Mutating a minibinder against a Kwoniella tautomerase-like protein

The target is a tautomerase cis-CaaD-like domain-containing protein from Kwoniella, possibly a single domain of it. Its site spans a helix, several strands and nearby loops. The binder has 82 residues, forming three helices and a short strand. All structures here come from computation, and every gain, loss or lack of change is an estimate rather than a measurement.

Target sequence: MPNSTTVYEYEPEGGRPSDTETPPYSLIRDLAKAVHDVLYCDVAVQYYTRGEGSDLSFYLMFIKNGSDDEWSTHDRRELEKVLGKKLASYEHANTY

Starting binder sequence: SSWLKELFKKNKPLIQKILELRQEIFEGVPKKPEDLTDEEQAKIDKELNKETEKLIEKYADEKDIKELKELFSGSFMGWRKQ

Here is the predicted structure of the unmutated complex.
Amino acid sequence: MPNSTTVYEYEPEGGRPSDTETPPYSLIRDLAKAVHDVLYCDVAVQYYTRGEGSDLSFYLMFIKNGSDDEWSTHDRRELEKVLGKKLASYEHANTY
Amino acid sequence: SSWLKELFKKNKPLIQKILELRQEIFEGVPKKPEDLTDEEQAKIDKELNKETEKLIEKYADEKDIKELKELFSGSFMGWRKQ
Repeated sequence: MPNSTTVYEYEPEGGRPSDTETPPYSLIRDLAKAVHDVLYCDVAVQYYTRGEGSDLSFYLMFIKNGSDDEWSTHDRRELEKVLGKKLASYEHANTY
Repeated sequence: SSWLKELFKKNKPLIQKILELRQEIFEGVPKKPEDLTDEEQAKIDKELNKETEKLIEKYADEKDIKELKELFSGSFMGWRKQ
């Protein structure tokens, strides 16, 4: 199975949000569209959180949906250009 | 991140089923993703997460159920080539 999933941890812009239960839908939608427009492939974005209180961490998982698709070095570079435009900070966690 | 690597390695066929299910449900939505309201997206996520939990409960090792549910508990937005 190809490595079709790559995961980033990020810090919300403007500090910790007061509402941590509602997904940041506009951010997720903007990211999904921007990544799709740059890579010209079927992409899904999965948002999730882990932990509680001051240890709450925010994650974005980017999933390629095509057969034999994988996150190449080139495609990750293009993805990270998009992330740099839309996120104040991020860190690559893993590719699967 | 080692816990996430092990979770994916152990559960690859199930995670693939989950992602296929999520894409199928999302493709059945008659609106383009950019036209969905947050409320409509929340309804889609609720259905996606409910169906995902059924697959996890049916196929996953009991030790992994909580972590898999957490991984797929948020929001999912697919974007297809136009």

At the start, the binder's strand pairs with the target's strand from Val43 to Tyr47. The binder's first and third helices lie against the target's sheet, while its second meets the target's helix at Tyr25 and Arg29. Each design is made from the running best and compared with it. Mutated residues always belong to the binder.

The first design, Arg22 to Lys, is predicted to strengthen binding. In the first helix, arginine only grazes the target's Gln46, whereas lysine forms a hydrogen bond with it. The shorter side chain may place its charged tip better. Lys22 is carried forward.

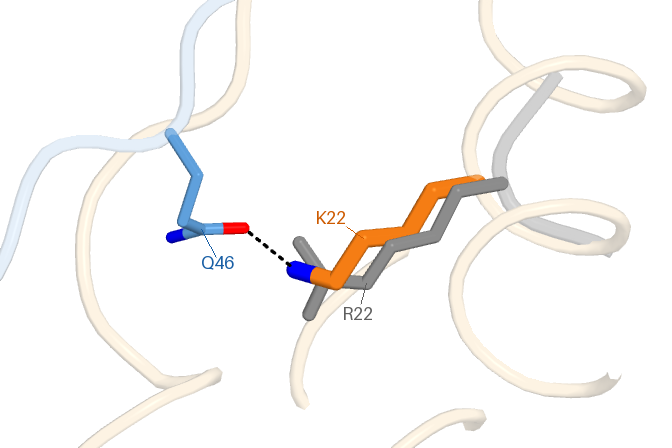
Arg22 to Lys beside the target's Gln46, with the old side chain gray, the new one orange and target residues blue. Here and below, any dashes link polar atoms that lie close in one sampled model; a bond that most other predictions lack is treated as absent in the text.

Changing Gln41 to Phe, Ala42 to Val and Phe72 to Tyr together ranks far lower. In the second helix, Phe41 adds the target's Ile28 to its contact with Tyr25, and Val42 meets Tyr25 more fully. Tyr72, in the third helix, stays against the target's Met61. The binder's Asp38 and Ser75 lose packing, so crowding is possible, but no one mutation can be blamed.

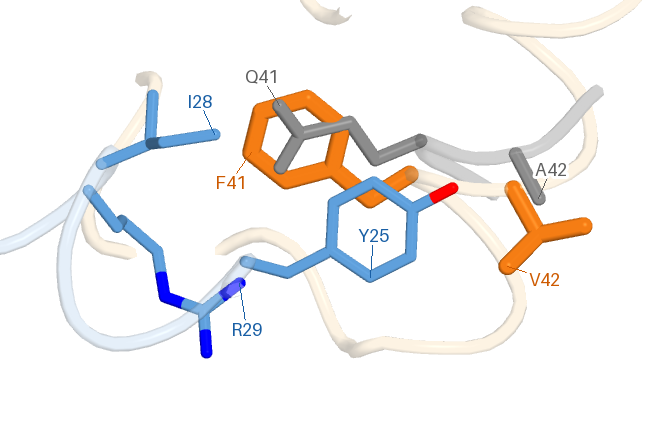
Gln41 to Phe and Ala42 to Val, with the target's Tyr25, Ile28 and Arg29.

Asp38 to Met, Phe76 to Asn and Met77 to Ile are jointly predicted to impair binding severely. The complex cannot be modelled reliably, so the new contacts are unknown. The set removes a charge that pairs with the target's Arg29, a ring over its Ala44 and Gln46, and a flexible side chain against its helix. The running best stands.

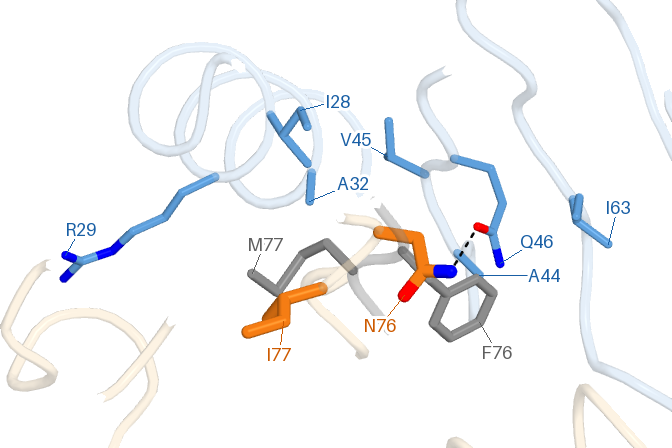
Met77 to Ile and Phe76 to Asn, with target residues including Ile28, Arg29, Ala44 and Gln46.

With Asp38 to Gln alone, predicted binding is reduced. Aspartate in the second helix rests against the target's Tyr25 and forms a salt bridge with Arg29. Neutral glutamine cannot make that bridge and only brushes Tyr25, which probably explains the loss. Asp38 stays.

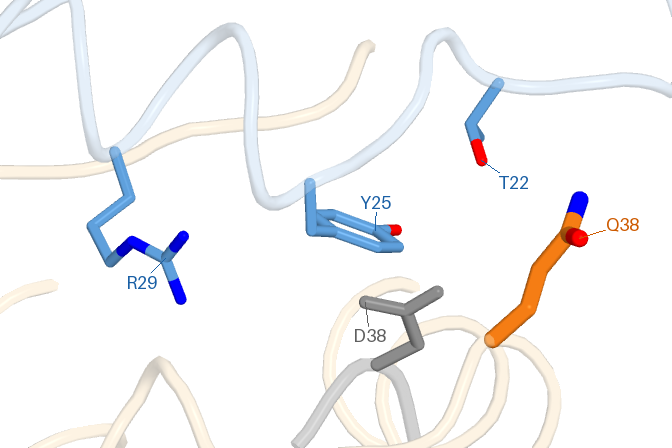
Asp38 to Gln, with the target's Thr22, Tyr25 and Arg29.

The combination of Leu19 to Glu, Gln41 to Tyr and Ser75 to Ala ranks much lower. Position 19, in the first helix, trades hydrophobic contact with the target's Ile63 for a hydrogen bond to Asn3. Tyr41 reaches the target's Arg29 as well as Tyr25, and Ala75 keeps its strand pairing. A charge in place of a packed leucine may be costly, though this design cannot separate the effects.

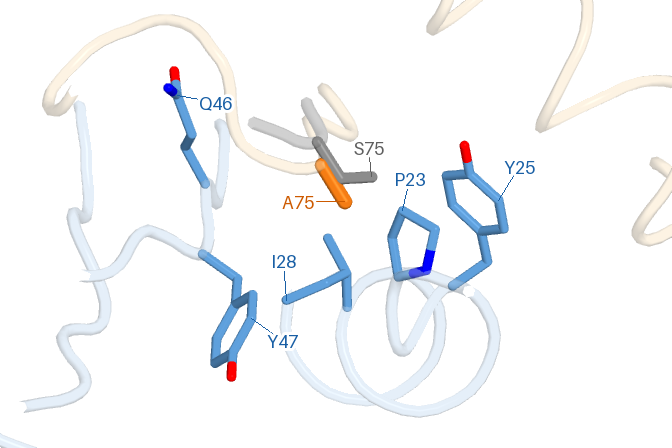
Ser75 to Ala, with the target's Pro23, Tyr25, Ile28, Gln46 and Tyr47.

Ser75 to Arg is predicted to weaken binding. At the start of the binder's strand, arginine retains the backbone bonds to the target's Gln46 and Tyr47 and adds hydrogen bonds to Thr22 and the Pro23 backbone. However, it gives up serine's packing with Tyr47, and the binder's Glu70 loses a salt bridge to the target's Arg50. The large side chain may fit poorly despite its new bonds, and serine is retained.

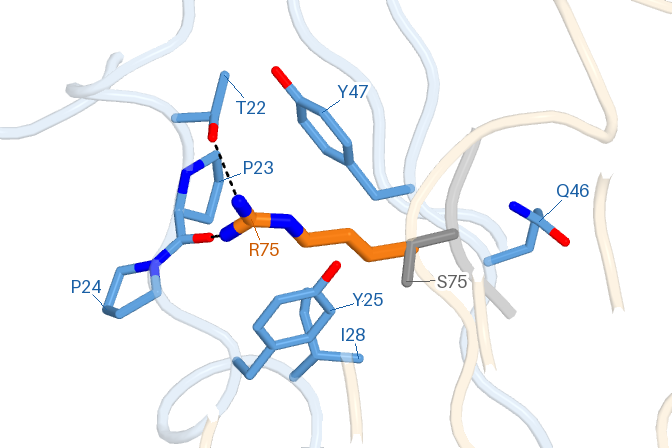
Ser75 to Arg, with target residues including Thr22, Pro23, Tyr25 and Tyr47.

Glu27 to Arg leaves predicted binding essentially unchanged. Glutamate at this first-helix position has no lasting contact with the target, and arginine just skims its Asn65. Charge seems to matter little this far out, and Glu27 is kept.

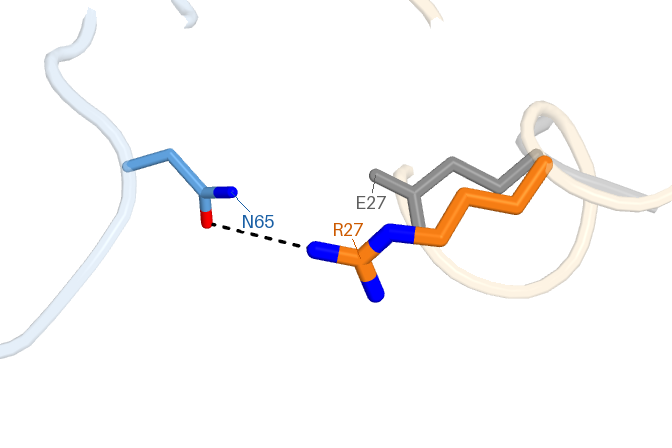
Glu27 to Arg near the target's Asn65.

On its own, Ser75 to Ala ranks about level with the running best. Alanine preserves the backbone bonds and the contacts with the target's Pro23 and Tyr47, and also touches Tyr25. Serine stays, though its hydroxyl appears dispensable. The earlier loss involving Ala75 therefore more likely came from Glu19, Tyr41 or the combination.

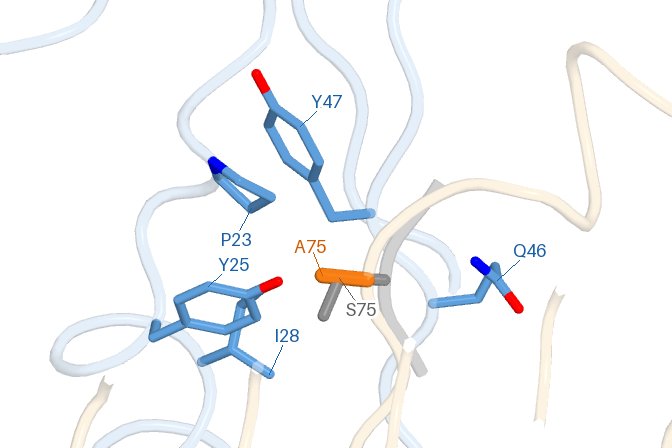
Ser75 to Ala, with the target's Pro23, Tyr25, Ile28, Gln46 and Tyr47.

Asp38 to Glu is predicted to weaken binding greatly. Glutamate keeps the negative charge and the contact with the target's Tyr25, yet the salt bridge to Arg29 disappears. An extra methylene apparently misplaces the carboxylate, so length seems to matter along with charge. Aspartate remains.

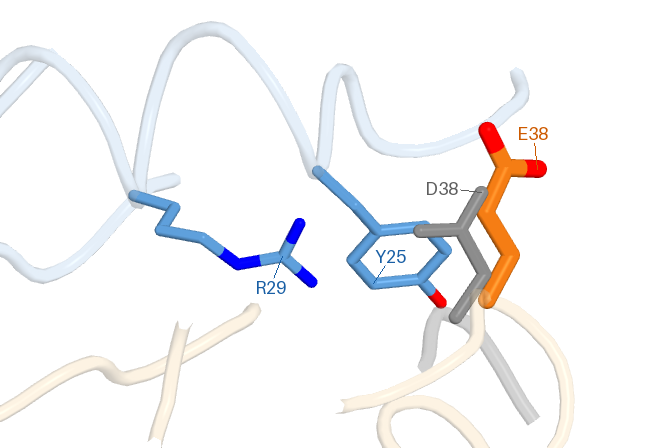
Asp38 to Glu, with the target's Tyr25 and Arg29.

For Gln16 to Gly, Thr37 to Arg and Asp38 to Tyr together, predicted binding is sharply reduced. Gly16, in the first helix, loses a hydrogen bond to the target's Met1 backbone, and Arg37, in a loop, finds no stable partner. Tyr38 touches the target's Tyr25 and bonds to the Ser26 backbone but cannot replace the Arg29 salt bridge. This agrees with the single mutations at position 38, although the other changes may contribute.

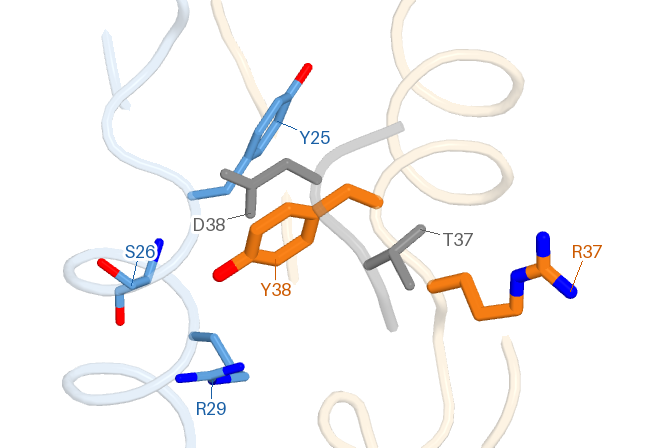
Asp38 to Tyr and Thr37 to Arg, with the target's Tyr25, Ser26 and Arg29.

Met77 to Phe is predicted to improve binding. Both residues pair with the target's Val45 through the backbone and press their side chains against Ile28, Arg29 and Ala32 on its helix. Since the partners are the same, the gain may come from a larger, more rigid group filling that space better. Phe77 joins the running best.

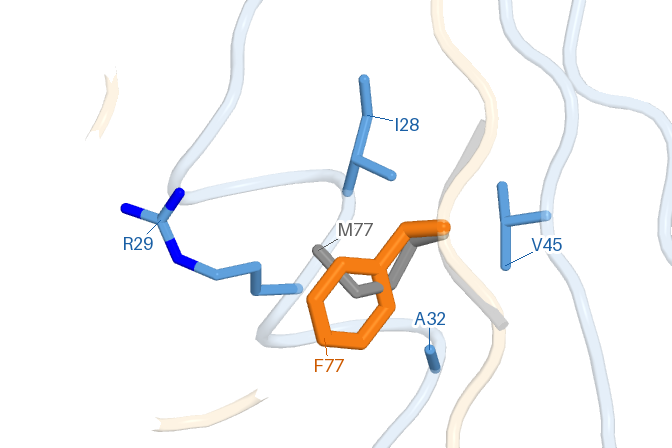
Met77 to Phe, with the target's Ile28, Arg29, Ala32 and Val45.

Phe8 to Tyr, Leu71 to Met and Gly78 to Leu together rank higher. Tyr8, in the first helix, keeps the target's Tyr96 as a neighbour but leaves Met61. Met71, in the third helix, retains contact with the target's Tyr48 and Met61, while Leu78 gives the strand a side chain that covers Ala44. The binder's Gln16 and Gln23 also gain hydrogen bonds to the target's Asn3. The credit cannot be divided, and all three mutations are carried forward.

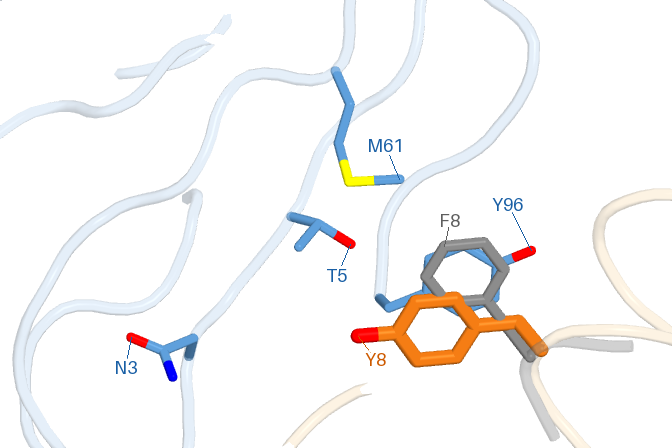
Phe8 to Tyr, with the target's Asn3, Thr5, Met61 and Tyr96.

Phe76 to Ser is predicted to impair binding. The phenyl ring lies across the target's Ala44 and Gln46, whereas serine offers only a hydrogen bond to Gln46. That bond seems a poor exchange for buried surface, and Phe76 is retained.

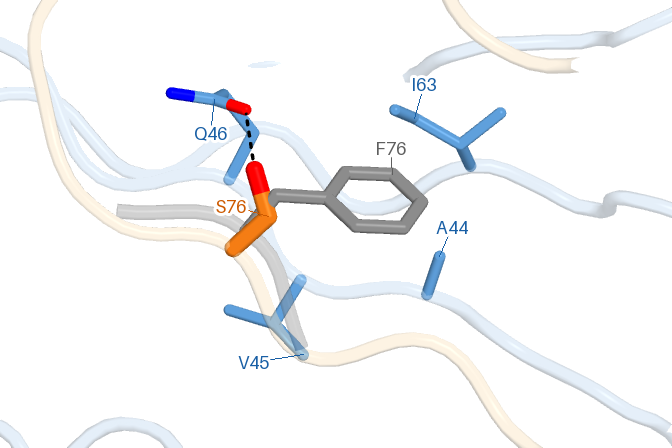
Phe76 to Ser, with the target's Ala44, Val45, Gln46 and Ile63.

Tyr8 to Pro ranks far below the running best. Contact with the target's Tyr96 vanishes, and the binder's Leu4 and Lys5 also lose interactions. Proline lacks the amide hydrogen a helix needs, so it probably distorts the first helix as well as removing the aromatic ring. Tyr8 stays.

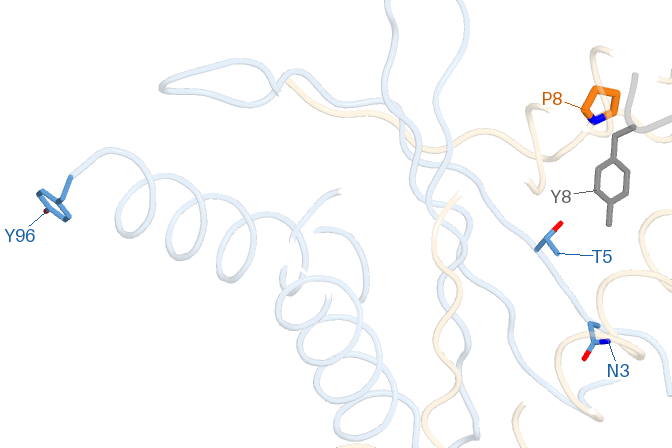
Tyr8 to Pro, with the target's Asn3, Thr5 and Tyr96.

After Lys81 to Ser, predicted binding is about the same. Lysine in the binder's terminal loop touches the target's His36 and forms hydrogen bonds with Tyr40 and Asp42, while serine bonds only to His36. These contacts at the chain's end appear replaceable, and the running best is unaltered.

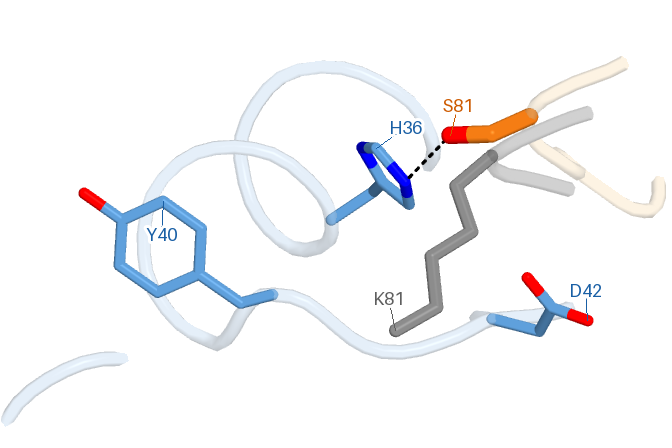
Lys81 to Ser, with the target's His36, Tyr40 and Asp42.

Leu78 to Gln has little effect on predicted binding. Glutamine lies against the target's Ala44 as leucine does, suggesting that this strand position does not need a strictly hydrophobic side chain. Leu78 is kept.

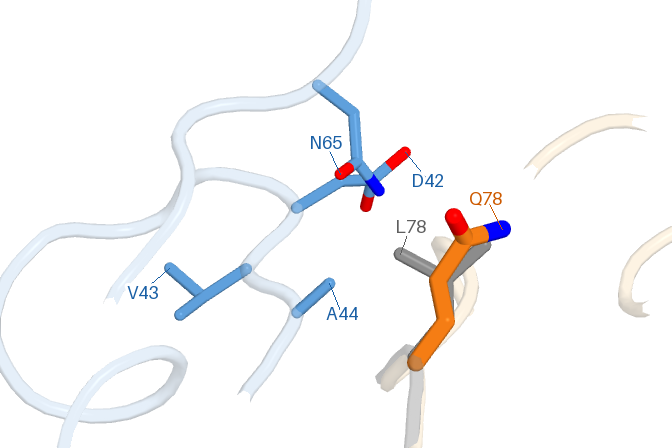
Leu78 to Gln, with the target's Asp42, Val43, Ala44 and Asn65.

Glu20 to Gln ranks much the same as the running best. This first-helix residue loses its hydrogen bond to the target's Met1 backbone and keeps only faint contact with Met1 and Asn3. A bond to a possibly mobile terminus may be worth little. Glu20 remains.

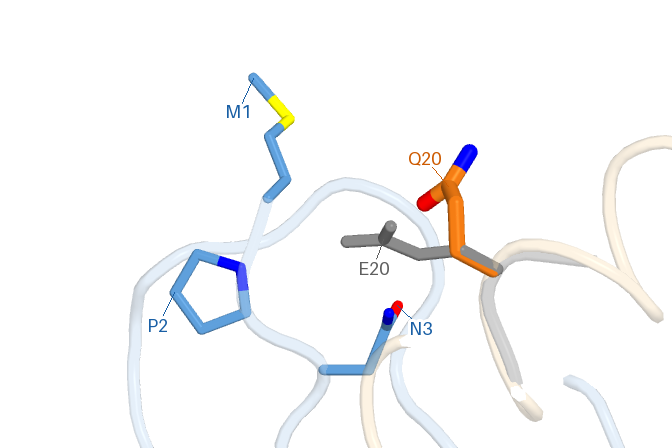
Glu20 to Gln, with the target's Met1, Pro2 and Asn3.

Leu78 to Pro is predicted to weaken binding markedly. Proline leaves the target's Ala44 and scarcely reaches Val43, and the binder settles in a different position, losing first-helix contacts with Tyr96 and Asn3. Because glutamine is tolerated here, the likely cause is proline's constrained backbone disturbing the paired strand. Leucine stays.

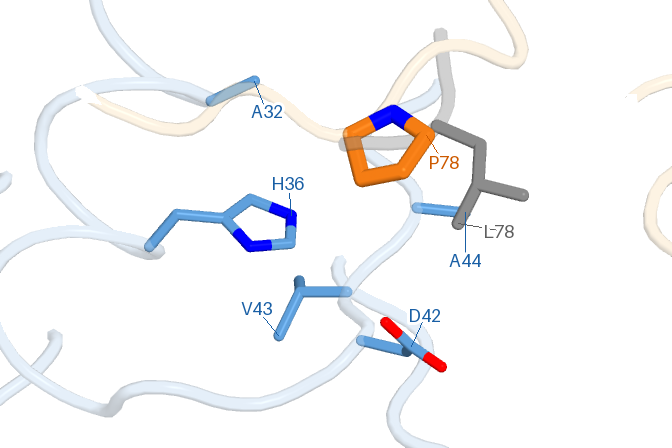
Leu78 to Pro, with target residues including Asp42, Val43 and Ala44.

With Gln16 to Asn, predicted binding is roughly unchanged. The shorter amide still touches the target's Pro2 but no longer reaches Asn3 or bonds to its backbone. Contacts with this end of the target again seem to count for little, and Gln16 is retained.

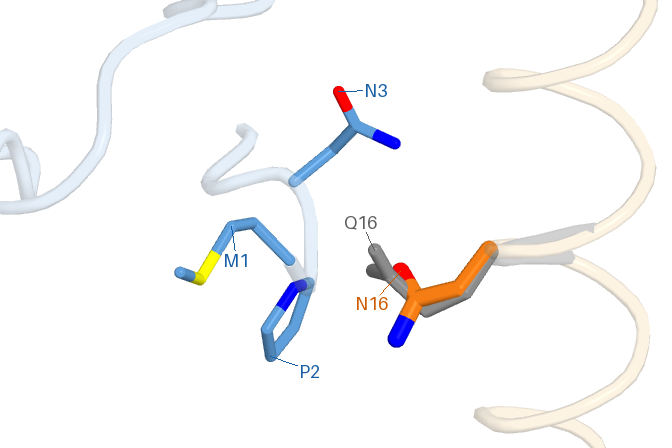
Gln16 to Asn, with the target's Met1, Pro2 and Asn3.

The best design overall carries Phe8 to Tyr, Arg22 to Lys, Leu71 to Met, Met77 to Phe and Gly78 to Leu. It ranks far higher than the starting binder, and its interface is predicted with confidence.

Final binder sequence: SSWLKELYKKNKPLIQKILELKQEIFEGVPKKPEDLTDEEQAKIDKELNKETEKLIEKYADEKDIKELKEMFSGSFFLWRKQ

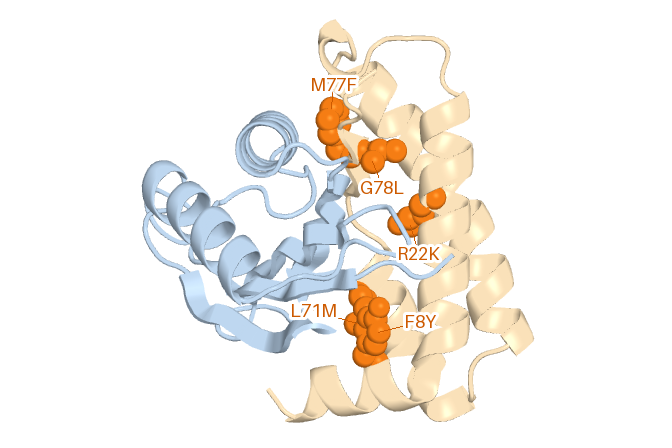
The final complex, with the target pale blue, the binder pale orange and side chains that differ from the start as orange spheres.

The predictions favor a binder strand paired with the target's Val43 to Tyr47 and furnished with large aromatic side chains: Phe76 over Ala44 and Gln46, and Phe77 against Ile28, Arg29 and Ala32. Trp79 adjoins the same target helix, though it is never varied. Binder position 75 suits a small residue, and position 78 accepts leucine or glutamine. On the binder's helices, the predictions favor aspartate at 38 for the target's Arg29 and lysine at 22 for its Gln46. They are also consistent with an aromatic residue at 8 beside the target's Tyr96 and hydrophobic residues at 19 and 71 against its sheet. Binder positions 16, 20, 27 and 81 tolerate the single mutations tried. The changes to avoid are proline in the first helix or the strand, a longer or uncharged replacement for Asp38, arginine at 75, and trading the ring of Phe76 for a small polar group.